The binder covers a mostly helical face of a DinB-like domain-containing protein from Actinomycetes, a surface of leucines, valines and aromatic rings with a few basic side chains among them.

Target sequence: MTGRTDITAGYGRACAELEGVLSRARDAELRERSAGTRWTNEELLFHMAFGYMVVRTLLPLVKLFGHLPPLFNNAFARLFNAGIRPFDWVNYWGSRAAARVYNRHRMARKLRRLTTTLAARLEKESEEFLALRMAFPTRWDPFFDAVMTVADVYAYPTLHFDFHARQLSFPFDTDG

Starting binder, a 69-residue minibinder: SREEKIKEIKKLAKAFYEDAIEYLKIFQKIVMGPPGDFEKYDKQRKKVLKRMEKKQIRIMKLLQEIENE

Folding the sequences together gives this model.
């Protein structure tokens, strides 16, 4: 569904939105609790960028499994589902720890580097590989389907970003 | 022989899977670690990836040889 131009545009928008939010936010707002999560707004903002790091780091692994027979693809999904329970604790505590280490400027710069890397990788991907369907671990994230294309994986972190942006508990934009 | 190639594929698949587990452990350290350690762990990640690439190529070559038998 989503083409590579739409995916790349989404990366640029997410990067600009994070930069804008961080430039406008007061420290008090960043320390407030986000809506409906256990994270502060600052921690949630880092978690929004975290999805890009996940995809950037895991895509090479996805590519290796995708170039093996279907039996190996099924093993990929089982590997993630079996070994991912510890990631729930890492995801929560990692977001909290990272927010204390990555200040707002480092966070924005990190996302810009991640999205630049992902866009460059996406540009090089063949259409055949982007259409490749893979079994995916549905227990990681409600935005994961049981079967996803590689293109869907590239699109995922922006969907994740946008979902969590709605949970910020301070005004997003004063220009309605 | 075909049987010897199948046995080697099974060994390579097991080692590939073990490398994938190591890859995920390094990913965890990248996520949880201090920013200054990123380059250290990213280098380790690339080394594991390269070992996996070699195994993937070898597995596909053996499978092709079996098909061409």
């Amino acid at each position: 569904m989503t083409g590579r131009t739409d995916i790349t545009a989404g990366y640029g928008r997410a990067c600009a939105e994070l930069e804008g939010v961080l430039s406008r936010a007061r420290d008090a707002e960043l320390r407030e609790r986000s809506a409906g999560t256990r994270w502060t707004n600052e921690e949630l903002l880092f978690h929004m960028a975290f999805g890009y790091m996940v995809v950037r780091t895991l895509l090479p692994l996805v590519k290796l499994f995708g170039h093996l027979p279907p039996l190996f693809n099924n093993a990929f999904a089982r590997l993630f589902n079996a070994g991912i329970r510890p990631f729930d604790w890492v995801n929560y505590w990692g977001s909290r720890a990272a927010a204390r280490v990555y200040n707002r400027h480092r966070m924005a710069r990190k996302l810009r580097r991640l999205t630049t890397t992902l866009a460059a990788r996406l540009e090089k991907e063949s259409e055949e590989f982007l259409a490749l369907r893979m079994a995916f671990p549905t227990r990681w994230d409600p935005f994961f389907d049981a079967v996803m294309t590689v293109a869907d994986v590239y699109a995922y972190p922006t969907l994740h970003f946008d979902f969590h942006a709605r949970q910020l508990s301070f005004p997003f934009d004063t220009d309605g | 022989s075909r049987e010897e190639k199948i046995k080697e594929i099974k060994k390579l698949a097991k080692a590939f899977y073990e490398d994938a587990i190591e890859y995920l452990k390094i990913f965890q350290k990248i996520v949880m670690g201090p920013p200054g350690d990123f380059e250290k762990y990213d280098k380790q990640r690339k080394k594991v990836l390269k070992r996996m690439e070699k195994k993937q190529i070898r597995i596909m070559k053996l499978l092709q040889e079996i098909e061409n038998e």

Two binder helices lie against this face. All structures and changes in binding described here come from computation, not experiment. Each variant is built on, and compared with, the best design so far, called the baseline. Residues belong to the binder unless marked as the target's.

## Variant 1: Y23→T

Y23, in the first helix, rests on target L61 and hydrogen-bonds to the backbone of target T57. With threonine there, predicted binding is far weaker. T23 makes no lasting contact, the binder shifts, and L24 and F27 lose hydrophobic contacts. A short, polar side chain probably leaves this patch poorly covered.

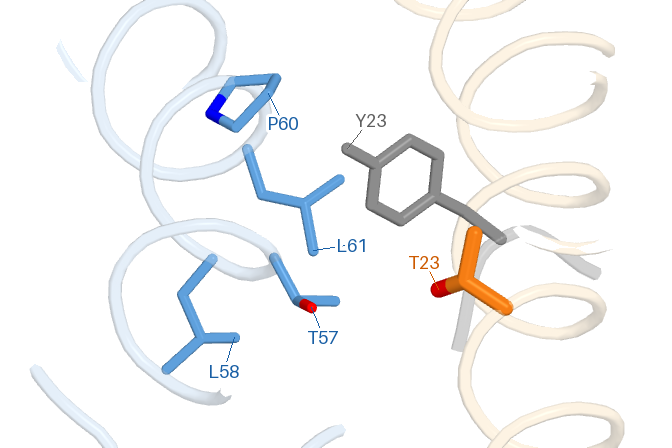
Y23→T near target T57 and L61, with the old side chain gray, the new one orange and target residues blue. The close-ups each come from a single predicted structure, whose polar contacts are dashed; the text follows the consensus of the predictions, so the two can differ.

## Variant 2: Y17→W + M60→I

Y17 lies against target L79, while M60, in the second helix, touches target L68 and P69. The pair is predicted to be tolerated. W17 adds target R78, but I60 loses contact, so a gain and a loss may cancel. Neither is kept.

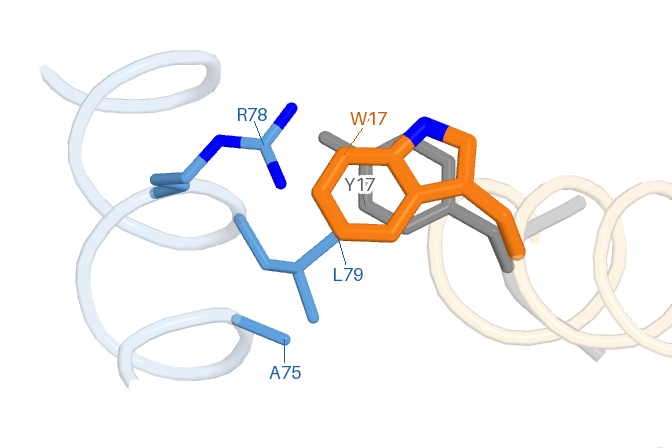
Y17→W beside target A75, R78 and L79.

## Variant 3: L49→F

L49, in the second helix, covers target P60 and L64. The variant scores level with the baseline. Phenylalanine touches the same two residues, so its extra bulk seems to add nothing.

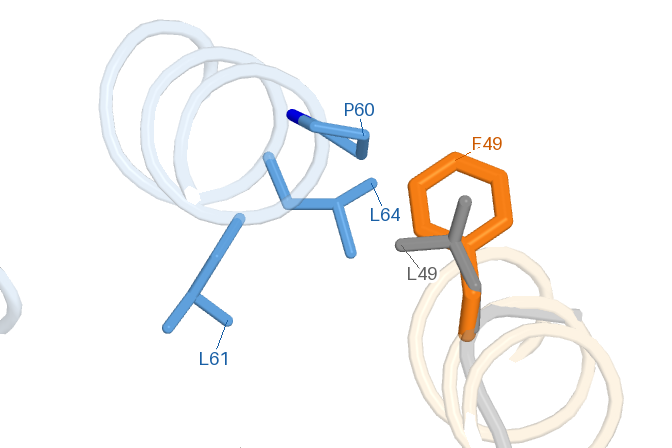
L49→F beside target P60, L61 and L64.

## Variant 4: Y23→W + Q28→Y

Y23 contacts target T57 and L61, whereas Q28, further along the helix, has no regular partner. This variant ranks lower. W23 spreads over target T57, L58, L61 and F80 without the backbone hydrogen bond. Y28 reaches target P86, F87 and V90 and adds backbone hydrogen bonds, but L24 and F27 give up contacts. The large rings may disturb their neighbors, though neither can be blamed alone.

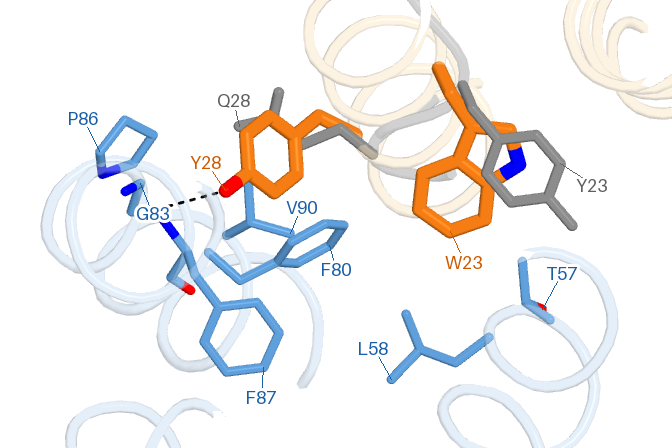
Y23→W + Q28→Y among target T57, L58, F80, P86, F87 and V90.

## Variant 5: Y23→H

Histidine replaces the tyrosine that bonds to target T57 and leans on target L61. Predicted affinity decreases. H23 touches both residues but lacks the hydrogen bond, and its more polar ring is probably a poorer partner for leucine.

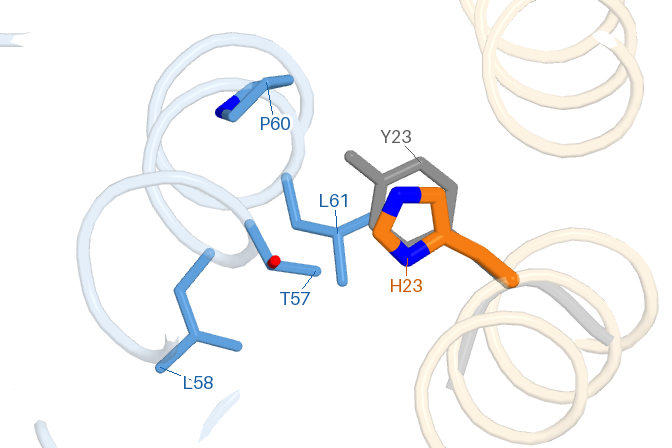
Y23→H near target T57 and L61.

## Variant 6: A13→S + Y17→E

In the first helix, A13 meets target F72 and Y17 meets target L79. Predicted binding hardly changes. Both contacts survive, and E17 forms a salt bridge with target R78, which may make up for the lost ring. The baseline stands.

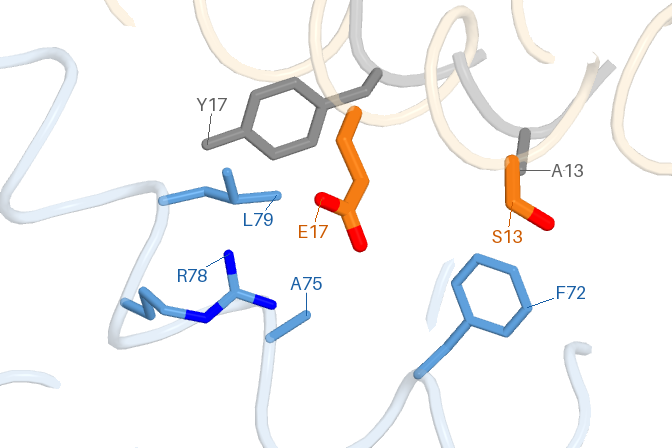
A13→S + Y17→E beside target F72, R78 and L79.

## Variant 7: A13→V + F16→K

A13 touches target F72, and F16 nestles among target F65, L68 and F72. Together the mutations are predicted to be damaging. V13 loses contact, and K16 keeps only target F65 while bonding to the backbone of target L64. A charge in this oily cluster is a plausible cause, but valine may contribute.

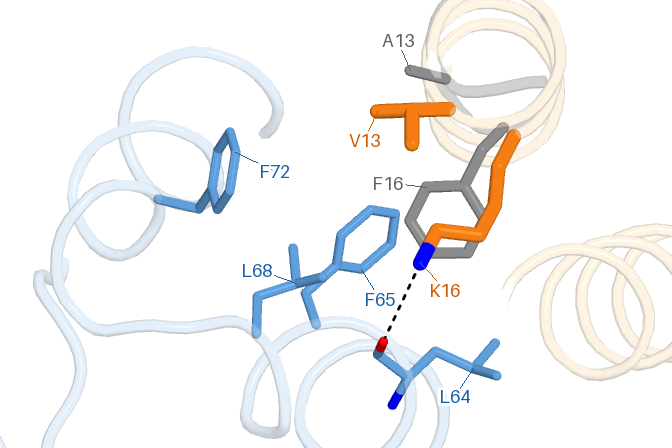
A13→V + F16→K beside target L64, F65, L68 and F72.

## Variant 8: F38→E

F38, early in the second helix, only grazes target R56. The variant scores above the baseline. E38 forms a salt bridge with target K110, and F27 gains target F50 and M53, although D42 loses its bridge to target R56. An acid probably suits this basic patch better than an underused ring. F38→E is carried forward.

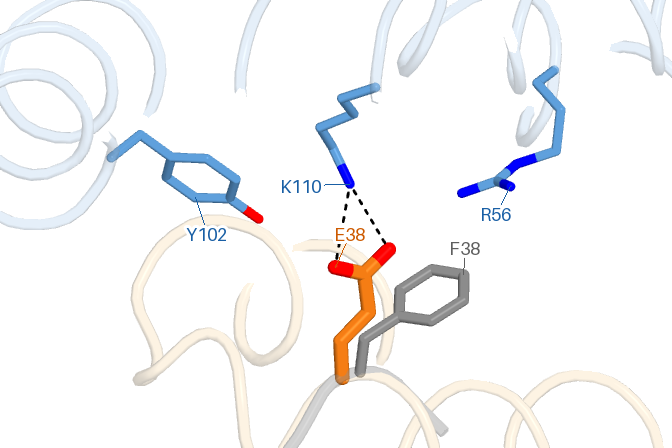
F38→E near target R56, Y102 and K110.

## Variant 9: M52→F

M52, in the second helix, fits against target L61 and L64. Predicted affinity decreases sharply. F52 keeps both and adds target F65, while Q56 loses its hydrogen bond to the backbone of target H67. The contacts hardly explain so large a drop; perhaps the rigid ring cannot settle where flexible methionine does.

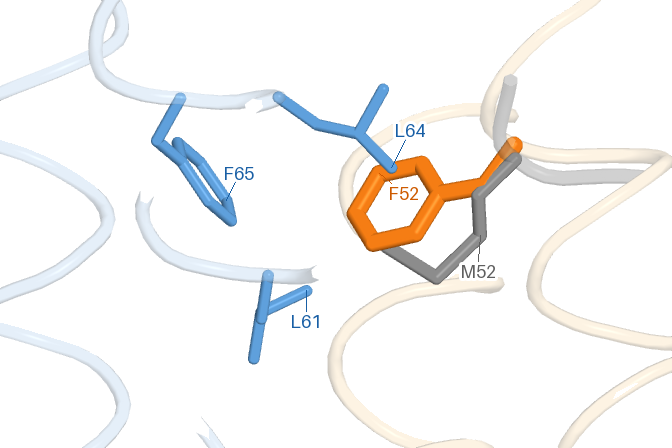
M52→F against target L61, L64 and F65.

## Variant 10: M32→W

M32, late in the first helix, touches target W89, V90 and W93. Tryptophan is predicted to be tolerated. It lies on target F50, V90, N91 and G94, while F27 loses target F50 and M53. This looks like an even trade, and methionine stays.

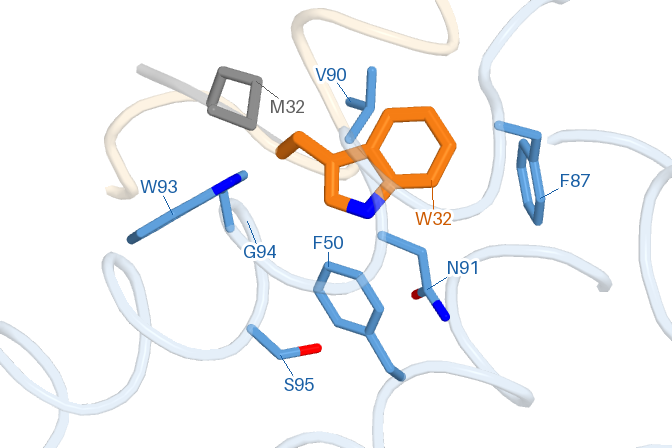
M32→W near target F50, V90, N91, W93 and G94.

## Variant 11: M60→L

M60 spans target L68 and P69 in a loop. The leucine variant ranks alongside the baseline. L60 retains only target L68, suggesting that this position's contact with the proline matters little.

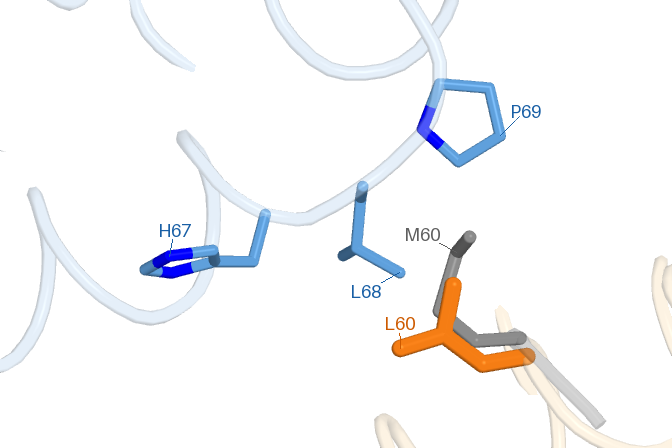
M60→L beside target H67, L68 and P69.

## Variant 12: Q56→R

Q56, in the second helix, touches target L64 and L68 and hydrogen-bonds to the backbone of target H67. Predicted binding is stronger with arginine. The binder's R56 keeps all of this and also packs against target H67. No salt bridge appears, so longer reach is the likelier explanation. Q56→R joins the baseline.

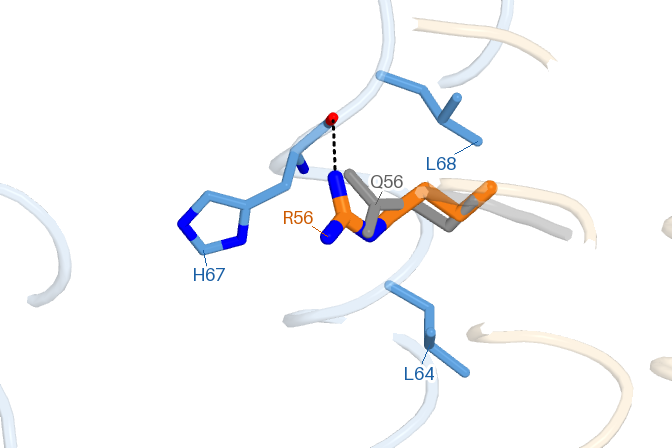
Q56→R beside target L64, H67 and L68.

## Variant 13: A13→S

A13, which abuts target F72, now changes on its own. Predicted affinity is essentially unchanged. Serine holds the same contact, probably because it is nearly as small. Alanine is retained.

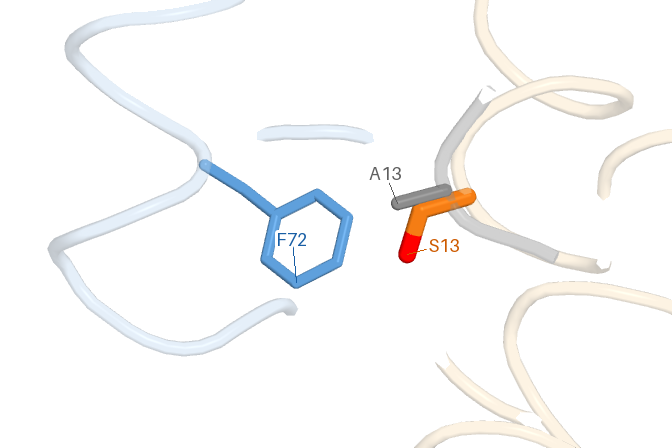
A13→S next to target F72.

## Variant 14: Y23→V + D42→L

Y23 packs against target T57 and L61 and bonds to the former's backbone. D42, in the second helix, now has no stable partner. The pair is predicted to be advantageous. V23 touches only target L61, L42 lies along target R56, and R45 gains a hydrogen bond to that arginine's backbone.

The tyrosine's hydrogen bond is therefore dispensable in this setting. Valine resembles threonine in shape but is nonpolar, which may help it stay on the leucine. Alternatively, L42 may more than repay a loss at position 23. Both mutations are carried forward, and the credit cannot be divided.

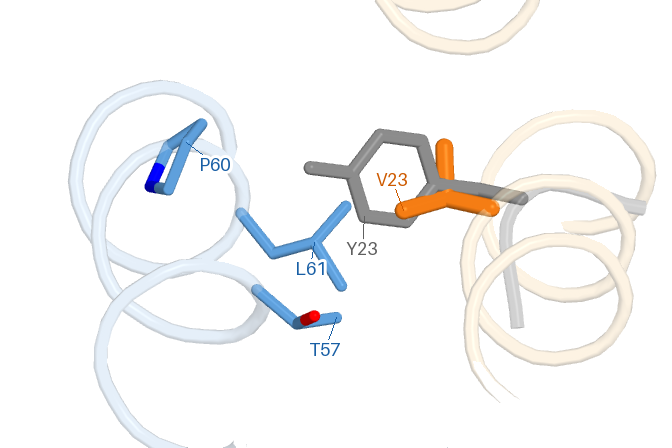
Y23→V near target T57, P60 and L61.

## Variant 15: S1→G

S1, at the binder's amino terminus, makes no persistent contact with the target. The variant scores about the same. Glycine makes none either, which probably explains the indifference.

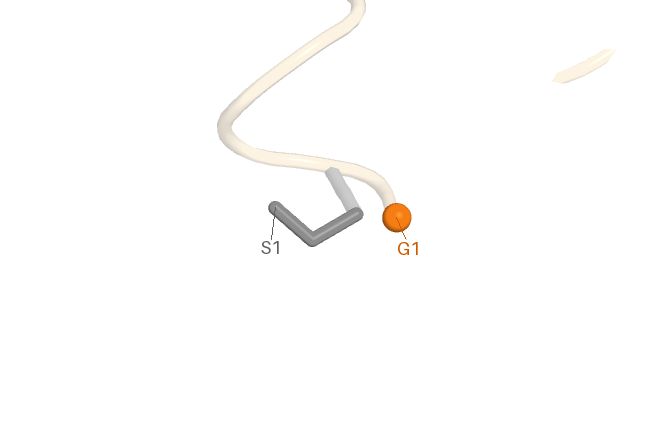
S1→G, with no target residue close enough to draw.

## Variant 16: K43→R + R45→Q

In the second helix, K43 has no regular target contact, while R45 bonds to the backbone of target R56, close to its like charge. Predicted binding holds steady. R43 remains unengaged, and Q45 hydrogen-bonds to target T57 instead. Any relief from repulsion seems small, and neither mutation is kept.

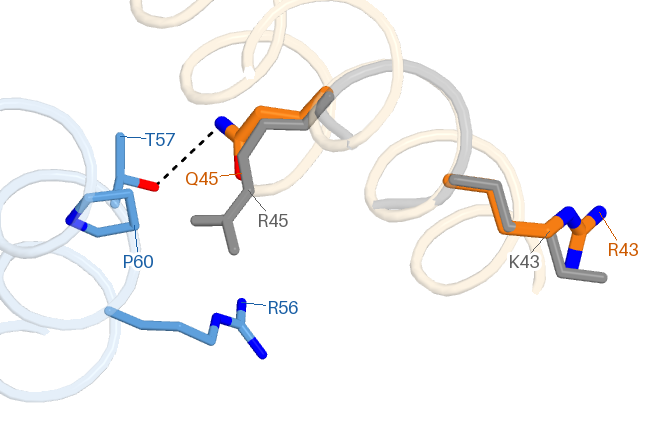
K43→R + R45→Q, with target R56, T57 and P60.

## Variant 17: V31→T + E38→Q

V31, in the first helix, sits among target F50, V90 and G94, and E38 now bridges target R56 and K110. The variant ranks far lower. No reliable binding pose emerges, so new contacts cannot be assigned. Putting a hydroxyl in a hydrophobic site and removing the acid's charge could each be responsible.

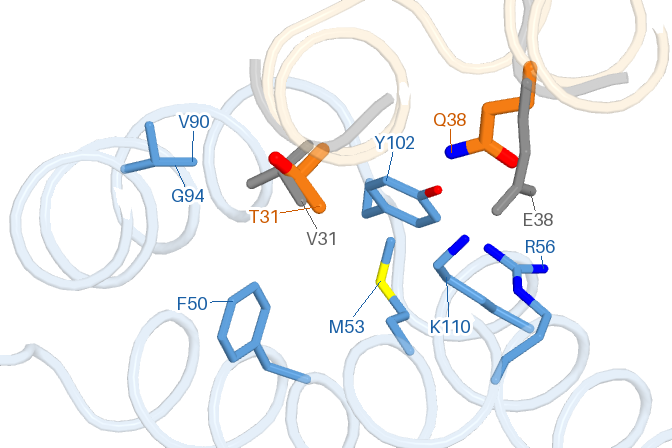
V31→T + E38→Q laid onto the baseline's pose, near target F50, R56, V90, G94 and K110.

## Variant 18: L63→Y

L63, late in the second helix, touches target P69. Tyrosine is predicted to be tolerated. It extends to target P70, but extra contact at this edge appears to be worth little, so leucine remains.

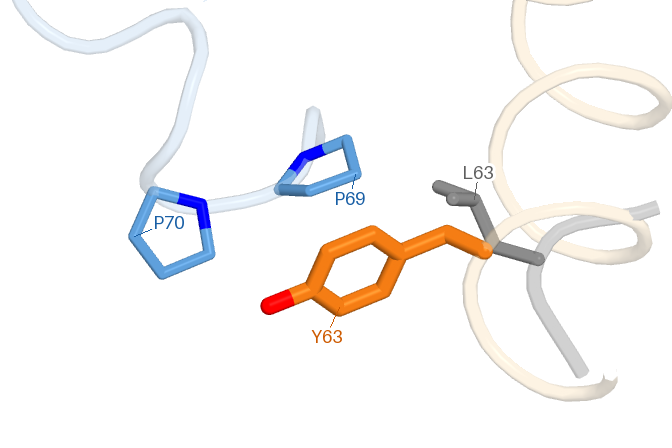
L63→Y beside target P69 and P70.

## What the target wants

The best design carries Y23→V + F38→E + D42→L + Q56→R. It scores far above the starting binder, and its interface is predicted with confidence.

Final sequence: SREEKIKEIKKLAKAFYEDAIEVLKIFQKIVMGPPGDEEKYLKQRKKVLKRMEKKRIRIMKLLQEIENE

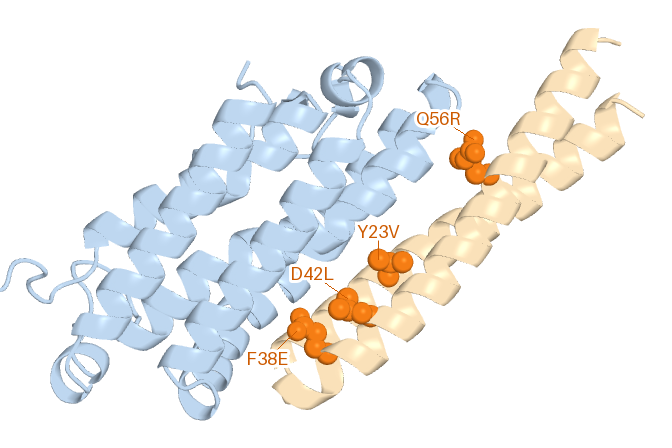
The final complex, with the target pale blue, the binder pale orange and side chains that differ from the start as orange spheres.

The predictions favor a hydrophobic core. F16 lies on target L64, F65 and L68, F27 on target F50, M53, V54, T57 and F87, and V31 on target F50, V90 and G94. Positions 17, 20, 21 and 24 surround target L79. Over target L61, they favor flexible methionine at 52 and valine at 23, the latter tested only with leucine at 42.

Around that core, the predictions favor an acid at 38, facing target R56 and K110, and a long arginine at 56, reaching target H67. Positions 17, 32, 49, 60 and 63 accept the substitutions tried without predicted gain, and 13 accepts small serine.

The predictions argue against phenylalanine at 52 and threonine or histidine at 23. With less certainty, because these came in pairs, they also discourage tryptophan at 23, lysine at 16, threonine at 31 and neutralizing 38. Several variants add contacts without ranking higher, so fit and chemistry appear to matter more here than bulk.